# Editing an antibody Fv against an Lrp/AsnC family regulator

The target is an Lrp/AsnC family transcriptional regulator from a Candidatus Bathyarchaeota archaeon.

Target sequence: MIEAYVLLRIKPGQDRSVFRKVKKLKRVTEMDTVYGEYDLLIKVQVETMEDLDSFIFDTVRAIKGVERSTTLITIEPPVEGKGR

Starting heavy chain (HC) and light chain (LC), each numbered sequentially: VH: DVQLKQSGPGLVQPSQSLSITCTVSGFSLTNHDVHWVRQSPGKGLEWLGVIENNGYTDYNAAFISRLTISKDNSKSQVFFKMNSLQANDTGIYYCGRFTFASGIDYWGQGTSVTVSS VL: DIQMTQTTSSLSASLGDRVTISCRASQDIQRELNWYQQKPDGTVKLLIYYASRLASGVPSRFSGSGSGTDYSLTISNLEQEDIATYFCQQDLIYPLTFGGGTKLEIK

Here is the predicted structure of the unmutated complex.
């Protein structure tokens, strides 16, 4: 199982339609609006890197109003002892 | 072994409520989503809604006004409640474990529901 | 909503045959397509996920293929236990939706 965060920049005036569609995508497990260079942060889960590439390219970037995206893939380090 | 076991009444009078409990074993409700699907003669298989690992719910728009899905993670139970049943709500109701990779990989045994006049 | 269509509602074939069951989506579902088997007693089992991936414990005589809007399930070397109804289902986007089913009978 691969987890990734995807930052989306959305064309002005299309953010509600993009939010509505992204919210309903099965692979999107978390969604937050953000301020700055990007407008939306989503968390996605897939089985393989090839599945991730297909989801980003063929589904997410195909949504009308998505201008660009940046994908951050989580690495599984043994991080212990630093709670929040 | 992953199992989903369903309980609840099989015969319901019109305009009454249906309650089904799905008791799961072999996995944690904090790690998996549980979906509800029914099968009826008029509409075949129909997705009703989901309760996600984190407690988020989403419902089929046709049922959202009368359907509530909830759970108790510590008891490994998912609860399905649908109000105002009519004759066309007769069918078999299933709960199922969902994974993002493989869809509904384990199904409950089904609860046969008859709405009598 | 995405509509799933199985145009063949029932199918009759002989033991040992190879059959193909078709499923069409109303829009591109990007291989987010599952196949389920429902036995006559009502038990339901996942066969294929992501269009072509075999679920755990499923015999290799089952295979799936397709992309875009057109998908198929192939059963090779039919056995008696394959008497069932087969459903496709998209899981790209909520609401999840199912095909109408294809009932397979032997003989």
């Amino acid at each position: 199982m691969i987890e990734a965060y995807v930052l989306l920049r959305i064309k002005p005036g299309q953010d509600r339609s993009v939010f509505r569609k992204v919210k309903k995508l099965k692979r999107v497990t978390e969604m937050d609006t953000v301020y700055g260079e990007y407008d939306l942060l989503i968390k996605v889960q897939v089985e393989t890197m090839e599945d991730l590439d297909s989801f980003i390219f063929d589904t997410v970037r195909a949504i009308k109003g998505v201008e660009r995206s940046t994908t951050l893939i989580t690495i599984e380090p043994p991080v212990e002892g630093k709670g929040r | 072994d992953v199992q989903l076991k369903q309980s609840g009444p099989g015969l319901v009078q019109p305009s009454q409520s249906l309650s089904i409990t799905c008791t799961v074993s072999g996995f944690s409700l904090t790690n998996h989503d549980v979906h509800w699907v029914r099968q009826s003669p008029g509409k075949g298989l129909e997705w009703l809604g989901v309760i996600e690992n984190n407690g988020y719910t989403d419902y089929n728009a046709a049922f959202i006004s009368r359907l509530t899905i909830s759970k108790d993670n510590s008891k490994s139970q998912v609860f399905f409640k649908m109000n105002s049943l009519q004759a066309n709500d007769t069918g078999i109701y299933y709960c199922g474990r969902f994974t993002f990779a493989s869809g509904i990989d384990y199904w409950g045994q089904g609860t046969s529901v008859t709405v009598s006049s | 909503d995405i509509q799933m269509t199985q145009t063949t509602s029932s199918l009759s074939a002989s033991l040992g045959d190879r059959v193909t069951i078709s499923c069409r989506a109303s829009q591109d579902i990007q291989r987010e397509l599952n196949w389920y088997q429902q036995k006559p007693d009502g038990t339901v089992k996942l066969l294929i996920y992501y269009a072509s991936r075999l679920a755990s414990g499923v015999p290799s005589r089952f295979s799936g293929s397709g992309s875009g809007t057109d998908y198929s399930l192939t059963i090779s070397n039919l056995e008696q236990e394959d008497i069932a109804t087969y459903f496709c289902q998209q899981d790209l986007i909520y609401p999840l939706t199912f095909g109408g089913g294809t009932k397979l009978e032997i003989k």

Every structure and outcome here is a computer prediction, with no laboratory measurement behind it.

## HC alanine 101 to glycine

HC Ala101, in CDR-H3, rests against target Glu47. Is the glycine variant an improvement over the starting design, our baseline?

No, it is a predicted step backward. Glycine hardly reaches Glu47, and neighboring HC Phe100 trades target Lys26 and Thr29 for Met1 and Val46. The missing methyl group probably helps seat the loop.

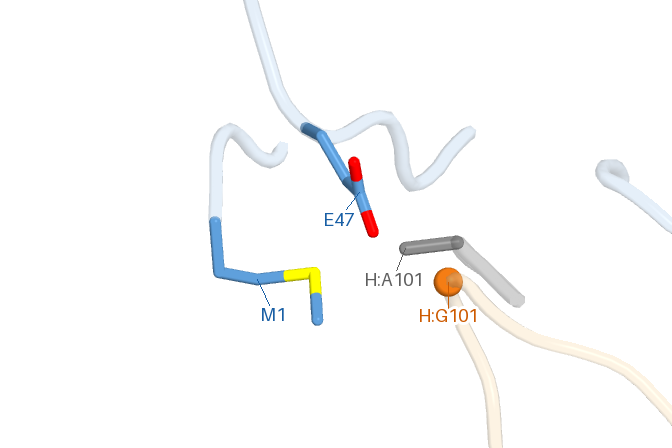
HC alanine 101 to glycine near target Met1 and Glu47, with the old side chain gray, the new orange and target residues blue. Here and below, any dashes link polar atoms that lie close in one sampled model; the text goes by what most predictions agree on, which may be fewer bonds.

## LC arginine 53 to lysine

LC Arg53, in CDR-L2, forms salt bridges with target Glu47 and Asp51. Before lysine goes on the order sheet, does it hurt binding?

Yes, predicted binding suffers badly. Lysine bridges only to Glu47. LC Tyr50 gains a hydrogen bond to target Asp51, but LC Tyr49 loses its bond to target Glu47. Arginine's broad charged head likely spans these acids as lysine's compact tip cannot.

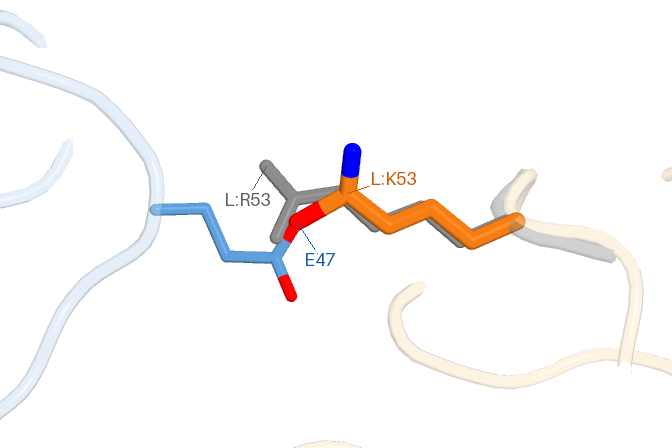
LC arginine 53 to lysine near target Glu47, with the old binder overlaid on the new pose.

## LC aspartate 91 to glutamate

LC Asp91, in CDR-L3, lies against target Lys26 and pairs with its charge. Would swapping in glutamate be an upgrade?

No, it is a predicted downgrade. Glutamate still touches Lys26, but the salt bridge passes to HC Asp33, and HC Phe100 lets go of target Lys26 and Thr29. The longer side chain seems to misplace the charge.

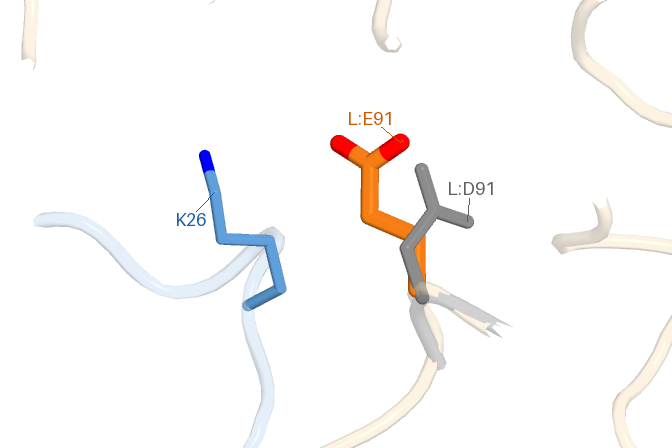
LC aspartate 91 to glutamate beside target Lys26.

## LC glutamate 32 to arginine

LC Glu32, in CDR-L1, makes salt bridges to target Lys26 and Arg27 and lies along the latter. Does arginine help or hurt?

It hurts predicted binding severely. No reliable pose emerges, so new contacts cannot be read. Repulsion is the likely cause, since a positive charge would face a positive patch.

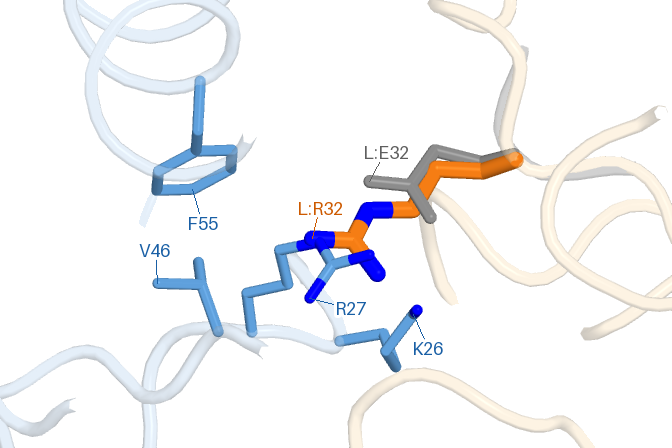
LC glutamate 32 to arginine, overlaid on the baseline pose near target Lys26, Arg27, Val46 and Phe55.

## LC isoleucine 93 to glutamate

LC Ile93, in CDR-L3, nestles against target Lys24 and Leu25. Is the glutamate variant an improvement over the baseline?

No, it is a large predicted step backward, with no trustworthy placement of the antibody. This spot may prefer a nonpolar side chain, despite the nearby lysine.

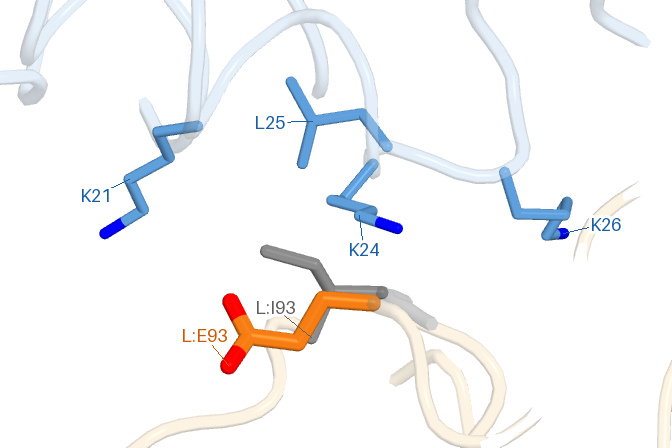
LC isoleucine 93 to glutamate, overlaid on the baseline pose near target Lys21, Lys24, Leu25 and Lys26.

## LC tyrosine 50 to asparagine

LC Tyr50, in CDR-L2, leans on target Asp51. Before we order asparagine here, does it hurt binding?

Yes, computed binding suffers greatly, and the pose becomes uncertain. Asparagine is plausibly too small to replace the ring's packing surface.

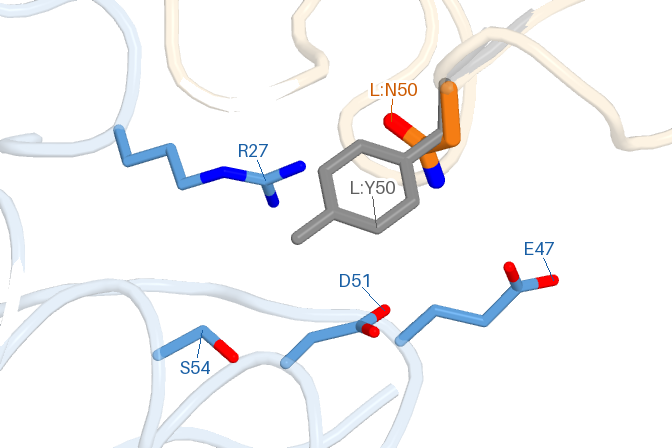
LC tyrosine 50 to asparagine, overlaid on the baseline pose near target Arg27, Glu47, Asp51 and Ser54.

## LC tyrosine 49 to leucine

LC Tyr49, a framework residue, hydrogen-bonds to target Glu47. Suppose leucine takes its place: is that an upgrade?

No, it is a steep predicted downgrade, leaving no dependable pose. Leucine has no hydroxyl to offer Glu47, which suggests that this contact outside the loops matters.

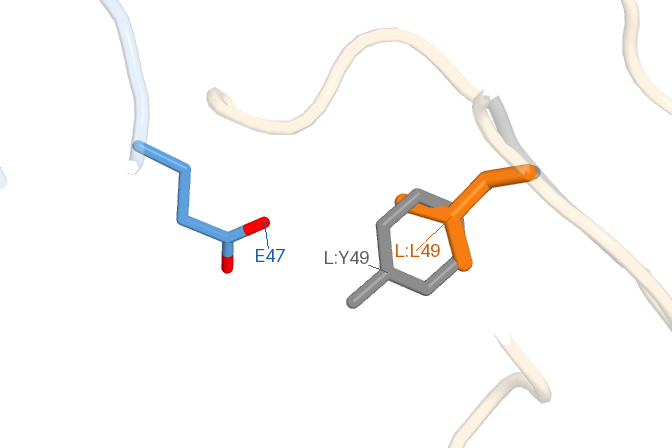
LC tyrosine 49 to leucine, shown with target Glu47.

## LC tyrosine 94 to tryptophan

LC Tyr94, in CDR-L3, touches target Lys24, and their backbones share a hydrogen bond. Does tryptophan help or hurt?

Neither: predicted binding is about the same, so tyrosine stays. Tryptophan keeps those contacts and also reaches target Lys26. A bond made through the backbone probably tolerates either ring.

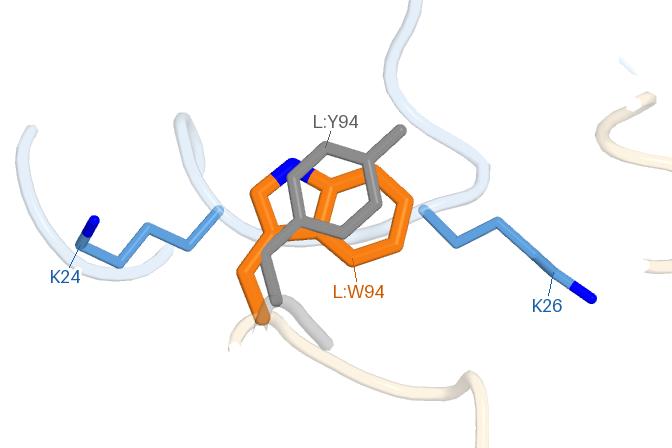
LC tyrosine 94 to tryptophan beside target Lys24 and Lys26.

## HC phenylalanine 98 to leucine and LC glutamine 30 to histidine

HC Phe98, in CDR-H3, contacts target Lys26, while LC Gln30, in CDR-L1, contacts target Asp58. Is the variant with leucine and histidine an improvement?

Yes, it is a large predicted improvement and becomes the baseline. Leucine still meets Lys26, while histidine stays against target Asp58 and adds a hydrogen bond to its backbone. That bond may help, as may a better fit for leucine, but neither edit is tested alone.

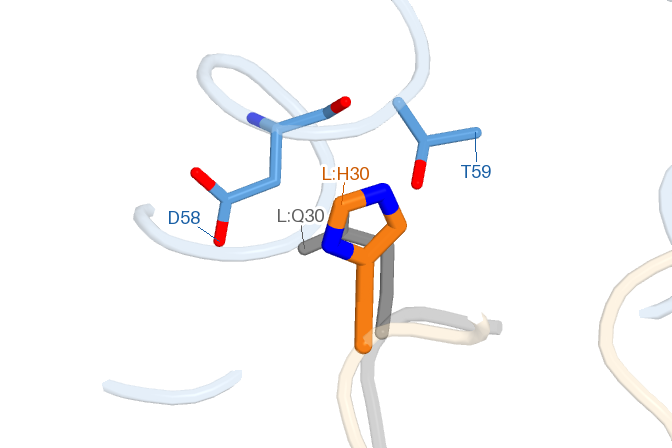
LC glutamine 30 to histidine beside target Asp58 and Thr59.

## LC glutamate 32 to threonine

LC Glu32 still pairs with target Lys26 and Arg27 in this baseline. Before threonine joins the order, does it hurt binding?

Yes, modelled binding suffers heavily. Threonine touches Arg27 but forms no salt bridge, and the pose shifts. LC His30 moves from target Asp58 to Ser54, LC Asp28 approaches the like charge of target Asp58, and LC Tyr49 loses its hydrogen bond. The acid at LC position 32 apparently helps position the whole antibody.

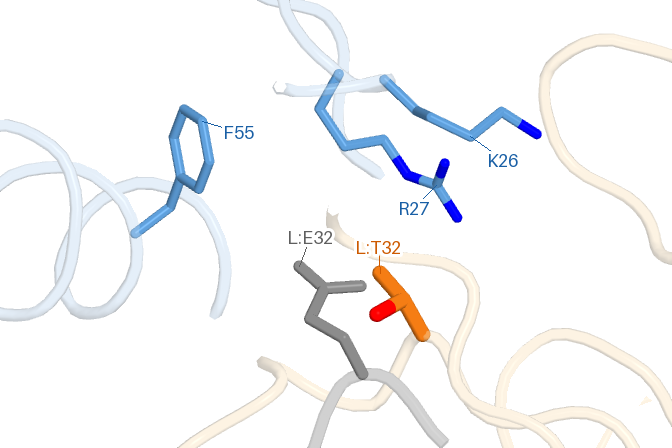
LC glutamate 32 to threonine near target Lys26, Arg27 and Phe55.

## LC glutamate 32 to aspartate

Suppose aspartate replaces LC Glu32, offering target Lys26 and Arg27 the same charge on a shorter side chain. Would that be an upgrade?

No, it is a major predicted downgrade. Aspartate keeps the salt bridge to Arg27 but loses the packing there and the bridge to Lys26. Taken with the arginine and threonine variants, this suggests that the position needs reach as well as negative charge.

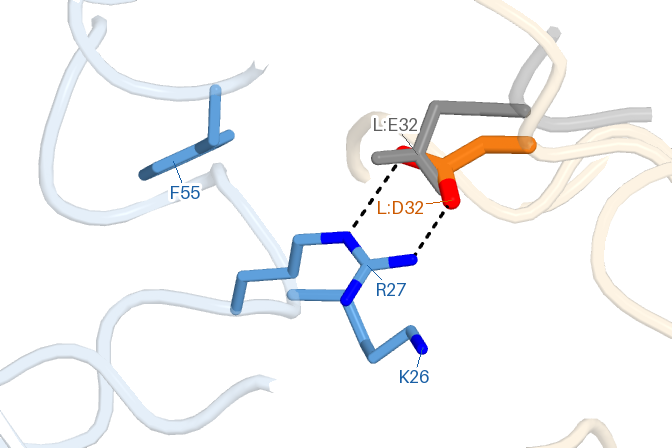
LC glutamate 32 to aspartate near target Lys26, Arg27 and Phe55.

## HC phenylalanine 100 to valine and LC leucine 92 to asparagine

HC Phe100, in CDR-H3, now covers target Met1, Gln45 and Val46, with a backbone hydrogen bond to Arg27. LC Leu92, in CDR-L3, touches target Thr59 and bonds backbone to backbone with Lys26. Do valine and asparagine together help or hurt?

They hurt predicted binding sharply. Valine settles against target Arg27, Thr29 and Gln45, and the CDR-H3 backbone now bonds to target Lys26, which loses its bridge to LC Glu32. Asparagine keeps the backbone bond but leaves target Thr59. Reduced nonpolar surface at either position could be responsible.

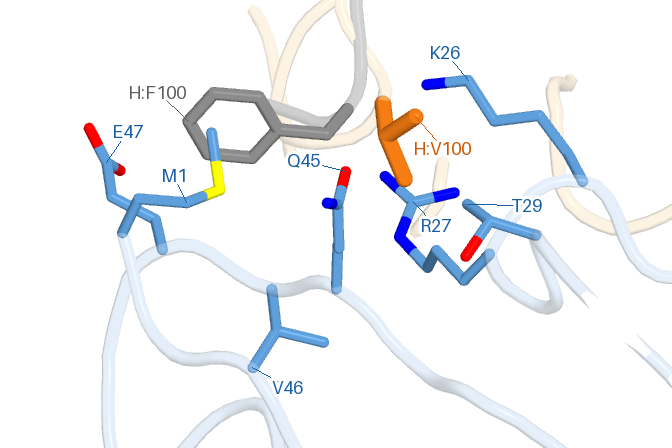
HC phenylalanine 100 to valine among target Met1, Lys26, Arg27, Thr29, Gln45, Val46 and Glu47.

## HC serine 102 to glycine

HC Ser102, in CDR-H3, only grazes target Lys26. Is the glycine variant an improvement over the baseline?

Yes, it is a predicted improvement, and the edit is carried forward. Glycine also makes little contact, but HC Phe100 now reaches target Glu47. Added backbone freedom may let the loop settle, though the contacts explain little.

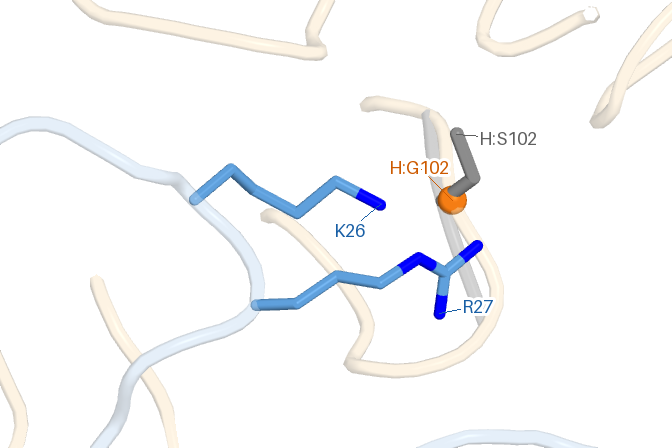
HC serine 102 to glycine near target Lys26 and Arg27.

## HC phenylalanine 100 to histidine and LC isoleucine 93 to glutamate

HC Phe100 lies across target Met1, Gln45, Val46 and Glu47, and LC Ile93 meets target Lys21, Lys24 and Leu25. Before we order histidine and glutamate together, do they hurt binding?

Yes, predicted binding suffers. Histidine hydrogen-bonds to target Gln45 but gives up Val46 and Glu47. Glutamate leaves target Lys21 and bridges to Lys24, which loses HC Asp58 as a partner. HC Tyr56 also leaves target Lys23, and LC Glu32 loses its bridge to target Lys26. The new polar contacts seem not to repay these losses, although each edit's share is unknown.

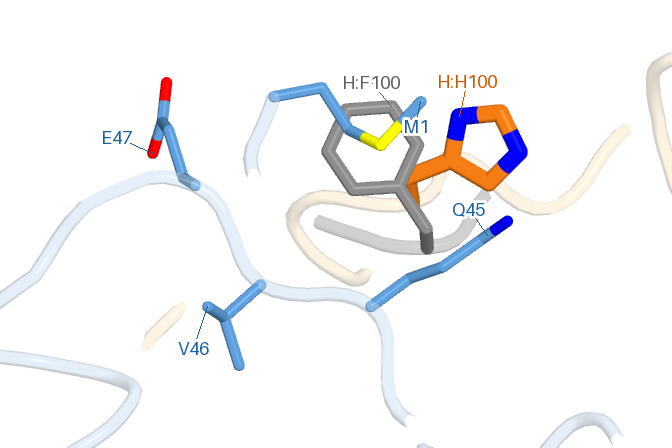
HC phenylalanine 100 to histidine beside target Met1, Gln45, Val46 and Glu47.

## HC asparagine 54 to lysine and LC isoleucine 93 to valine

HC Asn54, in CDR-H2, just brushes target Thr29, while LC Ile93 spans target Lys21, Lys24 and Leu25. Would swapping in lysine and valine be an upgrade?

No, the prediction is more of a wash, and the baseline stays. Lysine gains a salt bridge to target Glu30, while valine retains only Lys24. HC Tyr56 parts from target Lys23, and LC Glu32 no longer bridges to target Lys26. Gains and losses may cancel, or each may matter little.

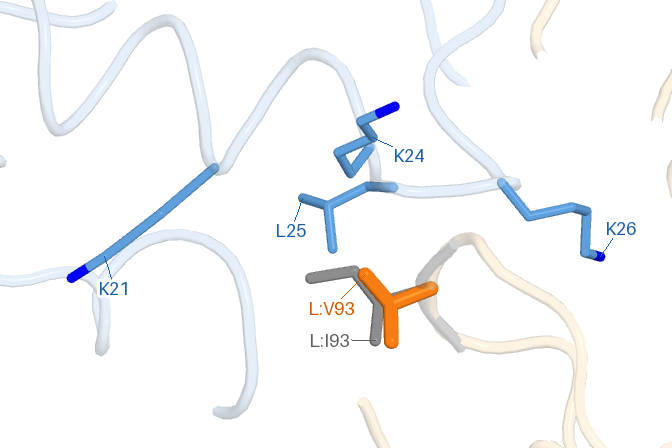
LC isoleucine 93 to valine near target Lys21, Lys24, Leu25 and Lys26.

## The resulting design

The best design combines HC phenylalanine 98 to leucine, HC serine 102 to glycine and LC glutamine 30 to histidine. Its interface is confidently modelled, and its predicted binding is far better than that of the starting design.

Final sequence: VH: DVQLKQSGPGLVQPSQSLSITCTVSGFSLTNHDVHWVRQSPGKGLEWLGVIENNGYTDYNAAFISRLTISKDNSKSQVFFKMNSLQANDTGIYYCGRLTFAGGIDYWGQGTSVTVSS VL: DIQMTQTTSSLSASLGDRVTISCRASQDIHRELNWYQQKPDGTVKLLIYYASRLASGVPSRFSGSGSGTDYSLTISNLEQEDIATYFCQQDLIYPLTFGGGTKLEIK

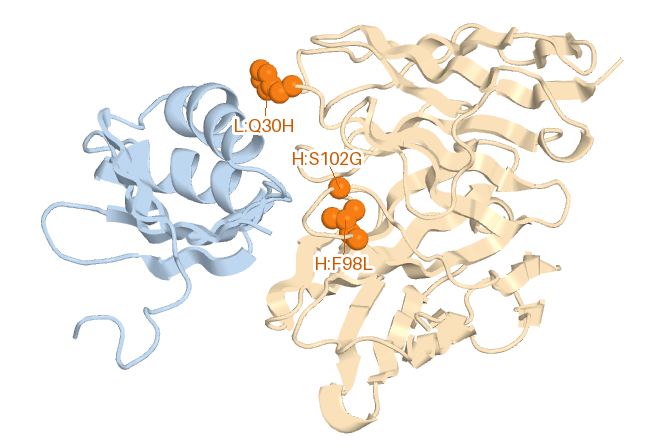
The final complex, with the target pale blue, the binder pale orange and the edited side chains as orange spheres.

## What this target wants from a binder

The predictions favor opposite charges of the right length and shape. Target Lys26 and Arg27 suit glutamate at LC 32, with aspartate at LC 91 also holding Lys26. Target Glu47 and Asp51 suit LC Arg53, supported by LC Tyr49 and Tyr50.

They also favor nonpolar packing from HC Phe100, HC Ala101 and LC Ile93, alongside backbone bonds from LC 92 and 94, where the latter accepts tyrosine or tryptophan. HC Leu98 and LC His30 are favored as a pair, and glycine is favored at HC 102 but not at HC 101.

They argue against reversing or removing the charge at LC 32, replacing the rings at LC 49 and 50 with smaller side chains, and putting glutamate at LC 93. Even the charge-preserving edits at LC 32, 53 and 91 weaken predicted binding.